Target, a bacterial DUF5615 domain-containing protein: MASVGHDVVWAGDWPEDPGDEIILARAYDDRGILVTLDKDFGELAVFRGSPHCGILRLVDFRASQQAAVCVQVLRKHADELAAGAIITAEPGILRIRNPHHPPS

Starting nanobody: QVQLVESGGGLVQAGDSLTLSCAASGRTSLLASIGWFRQHPGKEREFVASINLSGGSTYYADSVKGRFTISRDDVKNMVYLQMNSLKPEDTAVYYCAARFRLYIKGGRLNVVYWGQGTQVTVSS

Predicted starting complex, target first:
């Protein structure tokens, strides 16, 4: 919806896929959340310790469900994502990996 | 959490002014823009105005340019739509809407968080 003056950045249409690290770095630079529809995304880049401002992985949802799932997760788990959590959502399951250990 | 609450709708006369408010609360740092859409009876929602939360750029539909002004109060996390010189054809349900700052890989998504709407009625 280009007519509404959005800051939405759509990534994934590069001439040659630049890989997870470049897309993750761009999201970090803009303080945006990376949403991936590829279930393997983030394993390599996150294991290498690249900085990010939250990652939401959508796994096994129908295309028609994906935007609504994003809104639900972003609305309710905004604090975790802003702190750099990685959230994996699949039908019936939500897994949250926080970036730091809470004090005990 | 992120929440949007709009207010300020009502019944006014043609030529009057009205201000709509959209209160954003919670982790609003994840939001990229806030705007207003409206839905006339029997029609689909249409864009009215938006403001980029980074940098403050504003955008307006042609039908409201010069009459409506979108603004924000950064301290209160409020976005306002000042509606001047109202006409009966401005009668609609007005929705506050927000877009998150997202990068999407592996497809395309249009991710918009919608408020509940507030009625504006302009009588002649």
């Amino acid at each position: 919806m280009a007519s509404v003056g959005h800051d939405v950045v759509w990534a994934g249409d590069w001439p040659e896929d630049p890989g997870d690290e470049i897309i993750l770095a761009r999201a970090y630079d803009d303080r945006g959340i990376l949403v991936t529809l590829d279930k393997d995304f983030g394993e390599l880049a996150v294991f290498r310790g690249s900085p990010h401002c939250g990652i939401l992985r959508l796994v096994d949802f129908r295309a028609s469900q994906q935007a609504a799932v994003c809104v639900q997760v972003l609305r309710k788990h905004a604090d975790e994502l802003a702190a750099g959590a990685i959230i994996t959502a699949e039908p019936g399951i939500l897994r949250i990996r926080n970036p730091h250990h809470p004090p005990s | 959490q992120v929440q949007l609450v709009e207010s300020g709708g009502g019944l006014v006369q043609a030529g009057d002014s009205l201000t709509l408010s959209c209160a954003a609360s919670g982790r609003t740092s994840l939001l990229a823009s806030i705007g207003w859409f409206r839905q006339h009876p029997g029609k689909e929602r249409e864009f009215v105005a938006s403001i980029n939360l980074s940098g403050g750029s504003t955008y307006y539909a042609d039908s409201v340019k010069g009459r409506f002004t979108i603004s924000r109060d950064d301290v209160k996390n409020m976005v306002y739509l000042q509606m001047n010189s109202l006409k009966p054809e401005d009668t609609a349900v007005y929705y506050c809407a927000a877009r998150f700052r997202l990068y999407i890989k592996g497809g395309r998504l249009n991710v918009v968080y919608w408020g509940q709407g507030t009625q504006v009625t302009v009588s002649s």

The site spans target strand residues I33 to V35, nearby loops, and helical surfaces around D30 and from Q66 to A82. The nanobody's CDR3 pairs its backbone with that strand, while CDR1 meets the helical surface near A78. Numbering is sequential along each chain, with no antibody scheme applied.

All structures and binding outcomes here are computed, not measured. Each step makes replacements in the reference, the leading nanobody at that point.

## Step 1: Position 107

What does G107->F do in CDR3?

Result: Predicted binding is much weaker. Glycine only grazes target L37, whereas phenylalanine contacts V35, T36, L37 and Q66. The nanobody shifts, gaining contacts with target V8 and W10 but losing those of binder R27 with target A78 and A82. The ring probably needs more room than this spot offers.

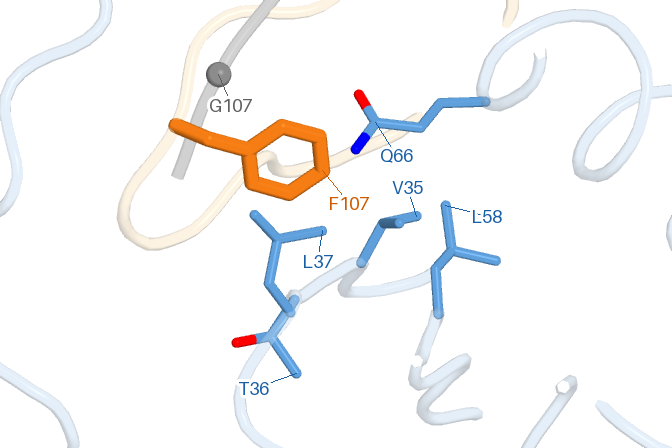
G107->F near target V35, L37 and Q66, with the old residue gray, the new orange and the target blue. Dashes in these pictures mark polar contacts in a single prediction; the text counts only contacts that most of the models share.

## Step 2: Positions 99 and 107

How does CDR3 take R99->Q/G107->N?

Result: The predicted effect is negative. Binder R99 hydrogen-bonds to target H6; glutamine gives that up and touches V8. Binder N107 meets target L37 and hydrogen-bonds to Q66. Either replacement could be responsible, and neither is kept.

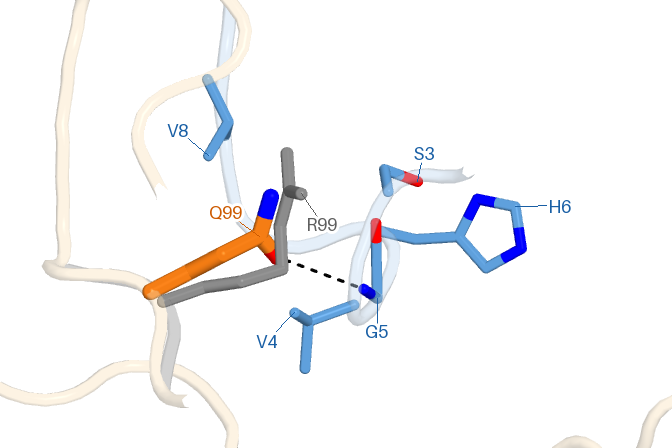
R99->Q near target H6 and V8.

## Step 3: Positions 104 and 108

What follows from I104->A/R108->K, both in CDR3?

Result: Predicted binding weakens sharply, and no reliable complex emerges. Binder I104 only brushes target G12 and V35, and R108 has no lasting partner, so the contacts do not explain the loss.

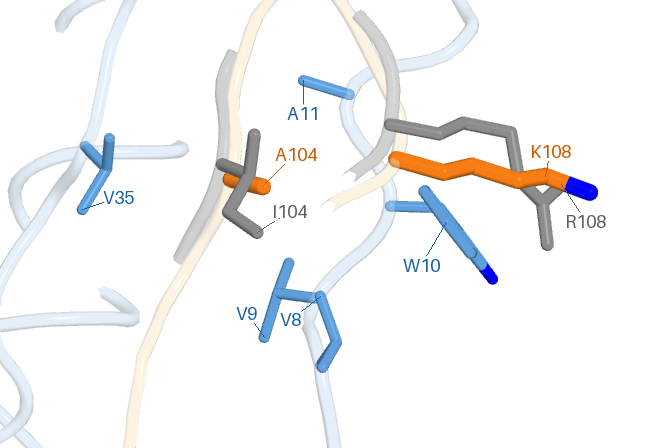
I104->A/R108->K with target V8 to A11 and V35.

## Step 4: Positions 27 and 100

What happens with R27->M/F100->L, in CDR1 and CDR3?

Result: The predicted effect is strongly negative. Methionine cannot keep arginine's salt bridge to target D79, and leucine hardly reaches target L74, where phenylalanine rested. The nanobody shifts, and binder L102 also leaves L74. Both replacements loosen contact with the helical surface, so the blame cannot be assigned.

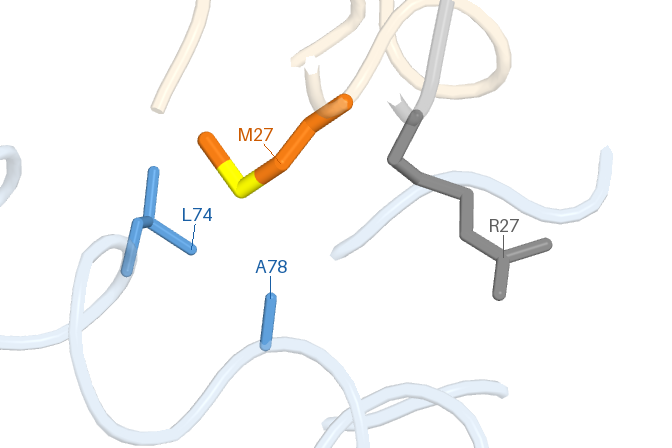
R27->M near target L74 and A78, with the old binder laid onto the new pose.

## Step 5: Positions 52 and 103

How does N52->Y/Y103->N, in CDR2 and CDR3, fare?

Result: Predicted binding is far weaker, with no dependable placement. Binder N52 has no consistent contact, but Y103 lies against target R26, A27 and L34 and hydrogen-bonds to D30. Losing that ring is the likelier cause, though it is not tested alone.

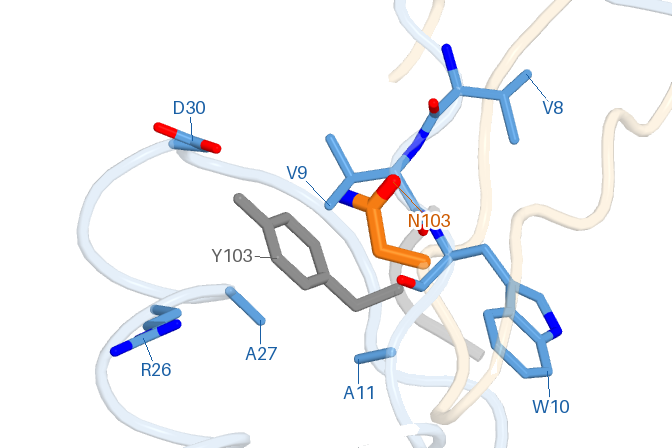
Y103->N near target R26, A27 and D30, with the variant laid onto the earlier pose.

## Step 6: Positions 27 and 102

What comes of R27->K/L102->Y, in CDR1 and CDR3?

Result: There is a large negative predicted effect. Lysine keeps the charge but loses the salt bridge to target D79. Tyrosine retains leucine's contacts with target I33 and V35 but misses L74. A polar-tipped ring may fit poorly among these hydrophobic side chains, although either loss could matter.

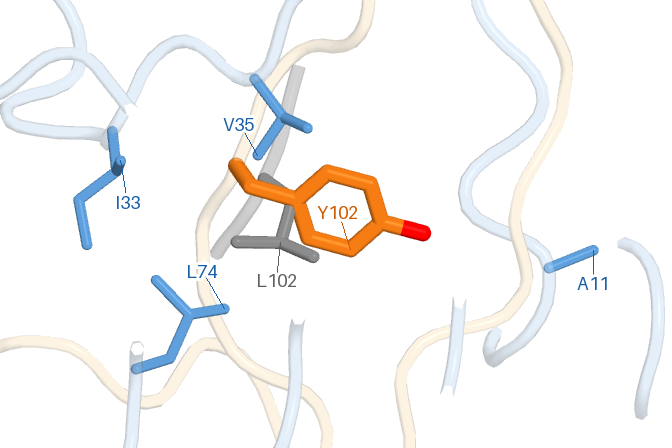
L102->Y near target I33, V35 and L74.

## Step 7: Positions 103 and 108

How does CDR3 respond to Y103->E/R108->W?

Result: Predicted binding falls steeply, leaving the binding geometry uncertain. Glutamate would replace tyrosine's hydrogen bond to target D30 with a like charge, a plausible penalty. Binder R108 has no stable contact here, but tryptophan may contribute too.

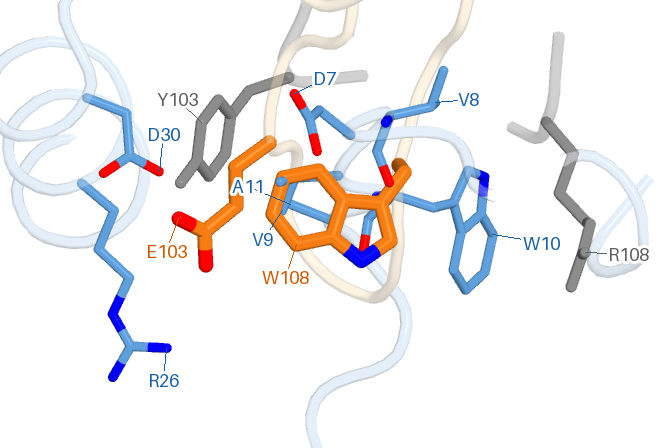
Y103->E/R108->W with target W10, R26 and D30, the variant laid onto the earlier pose.

## Step 8: Position 111

What does V111->P do in CDR3?

Result: Predicted binding is stronger, and this design becomes the reference. Valine touches target A67 and C70, proline only C70. Elsewhere, binder S33 and the L102 backbone gain hydrogen bonds to target D7. Proline restricts backbone rotation, so it may help by holding the loop in a favorable shape.

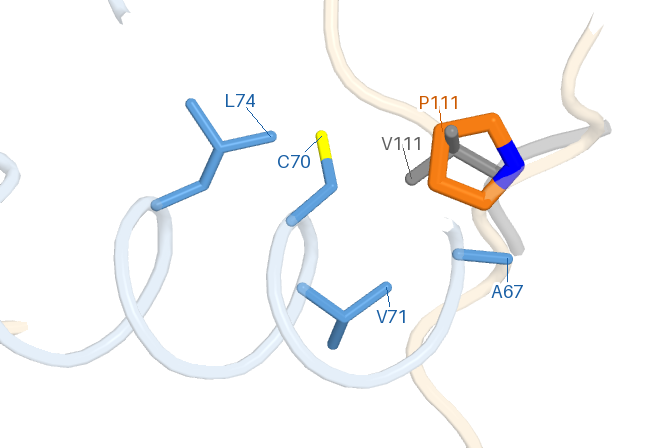
V111->P near target A67 and C70.

## Step 9: Position 113

What about Y113->R at the end of CDR3?

Result: The predicted effect is heavily negative, and the complex cannot be modelled with confidence. Tyrosine lies against target V71 and R75. Arginine would bring positive charge beside R75 and cover V71 poorly, which probably explains the loss.

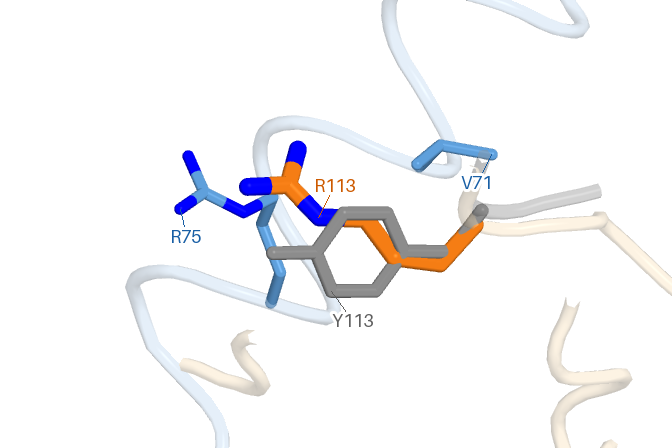
Y113->R near target V71 and R75, with the variant laid onto the earlier pose.

## Step 10: Positions 102 and 108

Where does L102->F/R108->Y in CDR3 lead?

Result: Predicted binding is much weaker, and no trustworthy arrangement appears. In the current reference, binder L102 sits against target V8 and L74, while R108 touches target W10 and forms a salt bridge with D13. Phenylalanine may crowd the first spot, and tyrosine cannot supply the charge at the second.

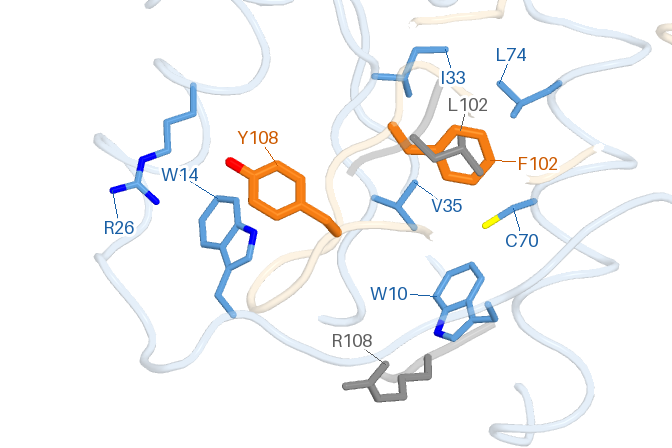
L102->F/R108->Y with target W10, I33, V35 and L74.

## Step 11: Positions 27 and 113

What does R27->H/Y113->M bring to CDR1 and CDR3?

Result: The predicted effect is about neutral, so the reference stays. Histidine trades the salt bridge to target D79 for a hydrogen bond and still touches A78 and A82. Methionine covers target V71 and R75 as tyrosine does. Keeping these partners seems to be enough, unless opposing effects cancel.

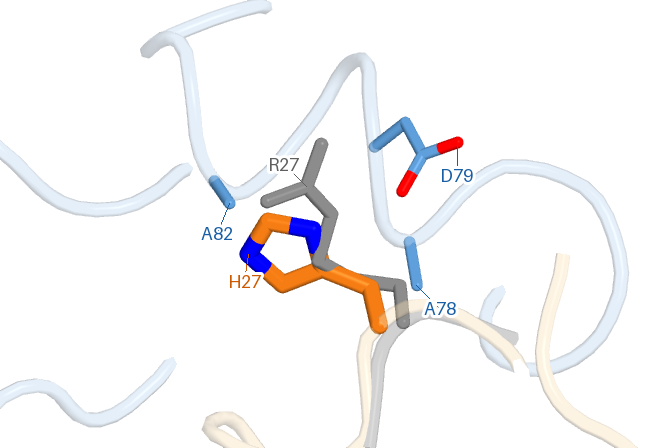
R27->H near target A78, D79 and A82.

## Step 12: Positions 30 and 33

How does CDR1 take L30->I/S33->N?

Result: The predicted effect is positive, and both replacements enter the reference. Isoleucine keeps leucine's contacts with target I33 and A78 and adds L74. Asparagine touches target D7 without serine's hydrogen bond. Fuller hydrophobic contact may explain the gain, but neither replacement is isolated.

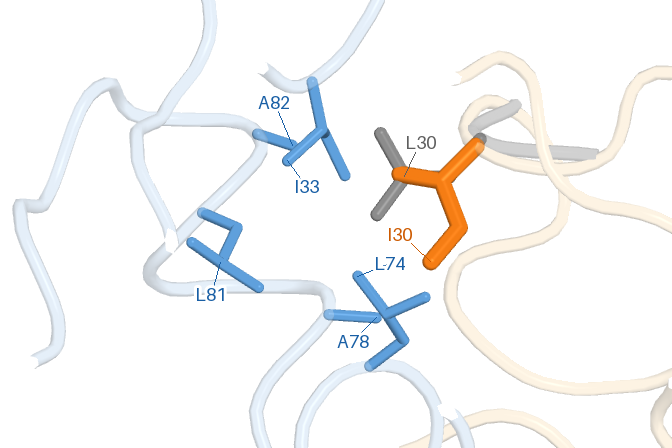
L30->I near target I33, L74 and A78.

## Step 13: Positions 32 and 104

What follows from A32->N/I104->P, in CDR1 and CDR3?

Result: Predicted binding is weaker. Binder position 32 loses its contact with target D7. Binder I104 now rests on target V8 and W10, with backbone hydrogen bonds to V9 and A11; proline loses these and meets W14 as the nanobody shifts. Proline lacks a backbone NH, so it probably disrupts this pairing.

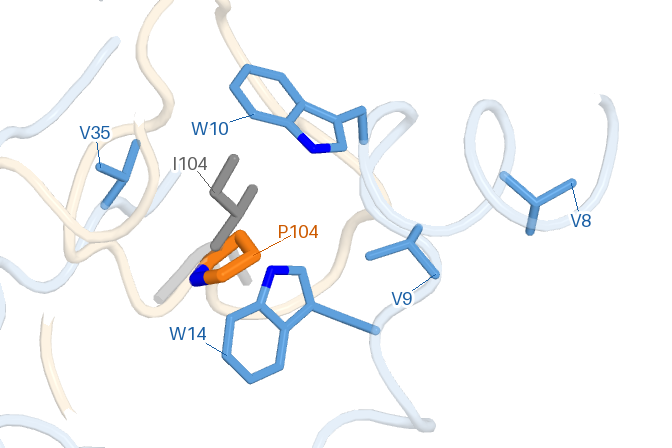
I104->P near target V8, V9, W10 and W14.

## Step 14: Positions 100 and 111

What happens to CDR3 with F100->W/P111->D?

Result: A large negative effect is predicted, with no credible docking. Binder F100 lies against target V71 and L74, and P111 against C70. Tryptophan may be too bulky, while aspartate removes proline's restraint and brings charge to a largely nonpolar patch.

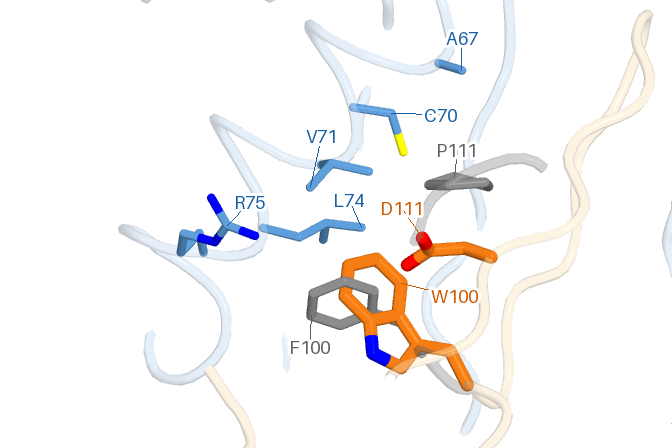
F100->W/P111->D near target C70, V71 and L74.

## Step 15: Position 104

What does I104->W do in CDR3?

Result: Predicted binding weakens. Tryptophan keeps isoleucine's contacts and backbone bonds and adds target V35. However, binder R99 loses its hydrogen bond to target V4, L102 leaves target I33, and Y103 leaves target W14. The extra bulk seems to displace its neighbors.

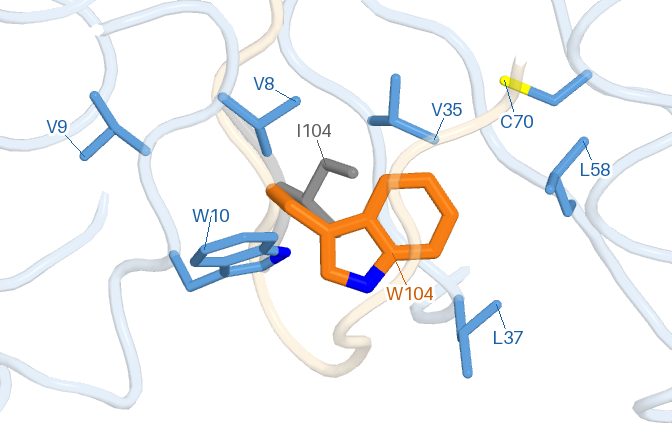
I104->W near target V8, W10 and V35.

## Step 16: Positions 104 and 107

How does I104->V/G107->A fare in CDR3?

Result: Predicted binding grows stronger, and the reference takes both replacements. Valine preserves isoleucine's contacts with target V8 and W10 and its backbone bonds. Alanine settles against target L37, which glycine only skims. Compact side chains may let the loop sit better, though the credit cannot be divided.

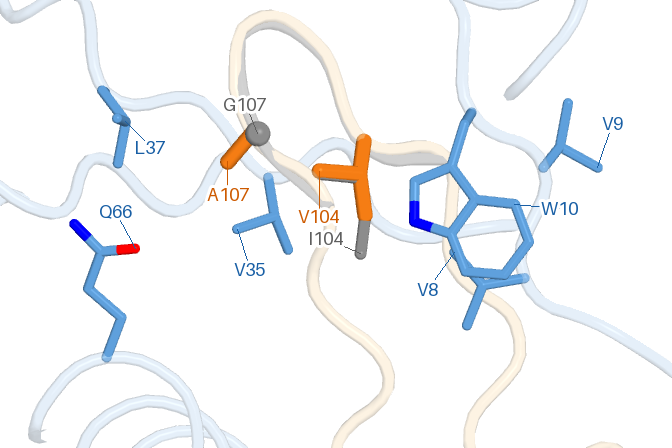
I104->V/G107->A near target V8, W10 and L37.

## Step 17: Positions 99 and 100

What comes of R99->V/F100->L in CDR3?

Result: The predicted effect is severely negative, and the nanobody's placement becomes unreliable. Binder R99 forms a salt bridge with target D7 and hydrogen-bonds to the V4 backbone; valine's side chain can do neither. Leucine may also cover target V71 and L74 less well than phenylalanine.

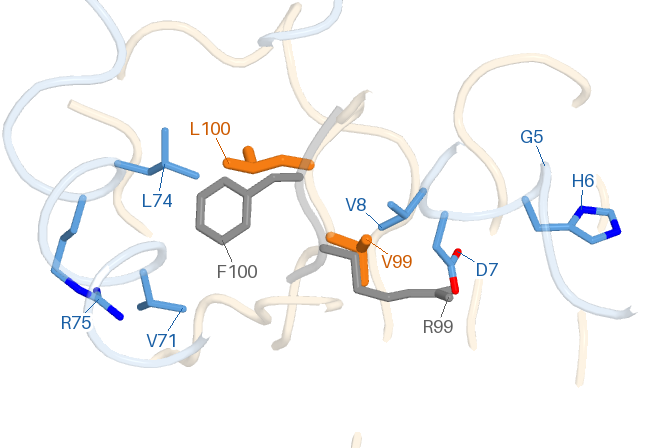
R99->V/F100->L near target D7, V71 and L74.

## The resulting design

The best design overall comes from step 16 and carries L30->I/S33->N/I104->V/G107->A/V111->P. Its predicted binding is far stronger than the starting nanobody's, and its interface is modelled with confidence.

Final nanobody: QVQLVESGGGLVQAGDSLTLSCAASGRTSILANIGWFRQHPGKEREFVASINLSGGSTYYADSVKGRFTISRDDVKNMVYLQMNSLKPEDTAVYYCAARFRLYVKGARLNPVYWGQGTQVTVSS

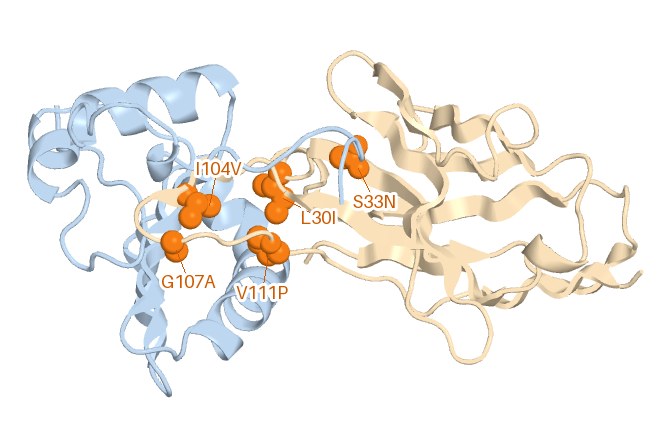
The final complex, with the target pale blue, the binder pale orange and side chains differing from the start as orange spheres.

## What this target wants

The predictions favor a CDR3 whose residues 101 to 105 pair their backbone with target I33 and V35 on one side and V9 and A11 on the other. Binder F100 and L102 cover the hydrophobic patch around target L74, joined by I30 from CDR1, and Y103 hydrogen-bonds to target D30. Every variant changing 100, 102 or 103 has much weaker predicted binding, though each carries another replacement too.

Around this core, the favored design pairs positive charges with target aspartates: binder R99 with D7, K105 with D17 and D20, R108 with D13, and R27 with D79, where histidine also appears tolerated. The predictions prefer a medium, branched side chain at binder position 104, a small one at 107, proline at 111, and an uncharged, largely hydrophobic one at 113.

They disfavor large rings at binder positions 104 and 107 and arginine at 113, each tested alone. Paired replacements also suggest avoiding proline or alanine at 104, rings at 102, and acidic side chains at 103 and 111.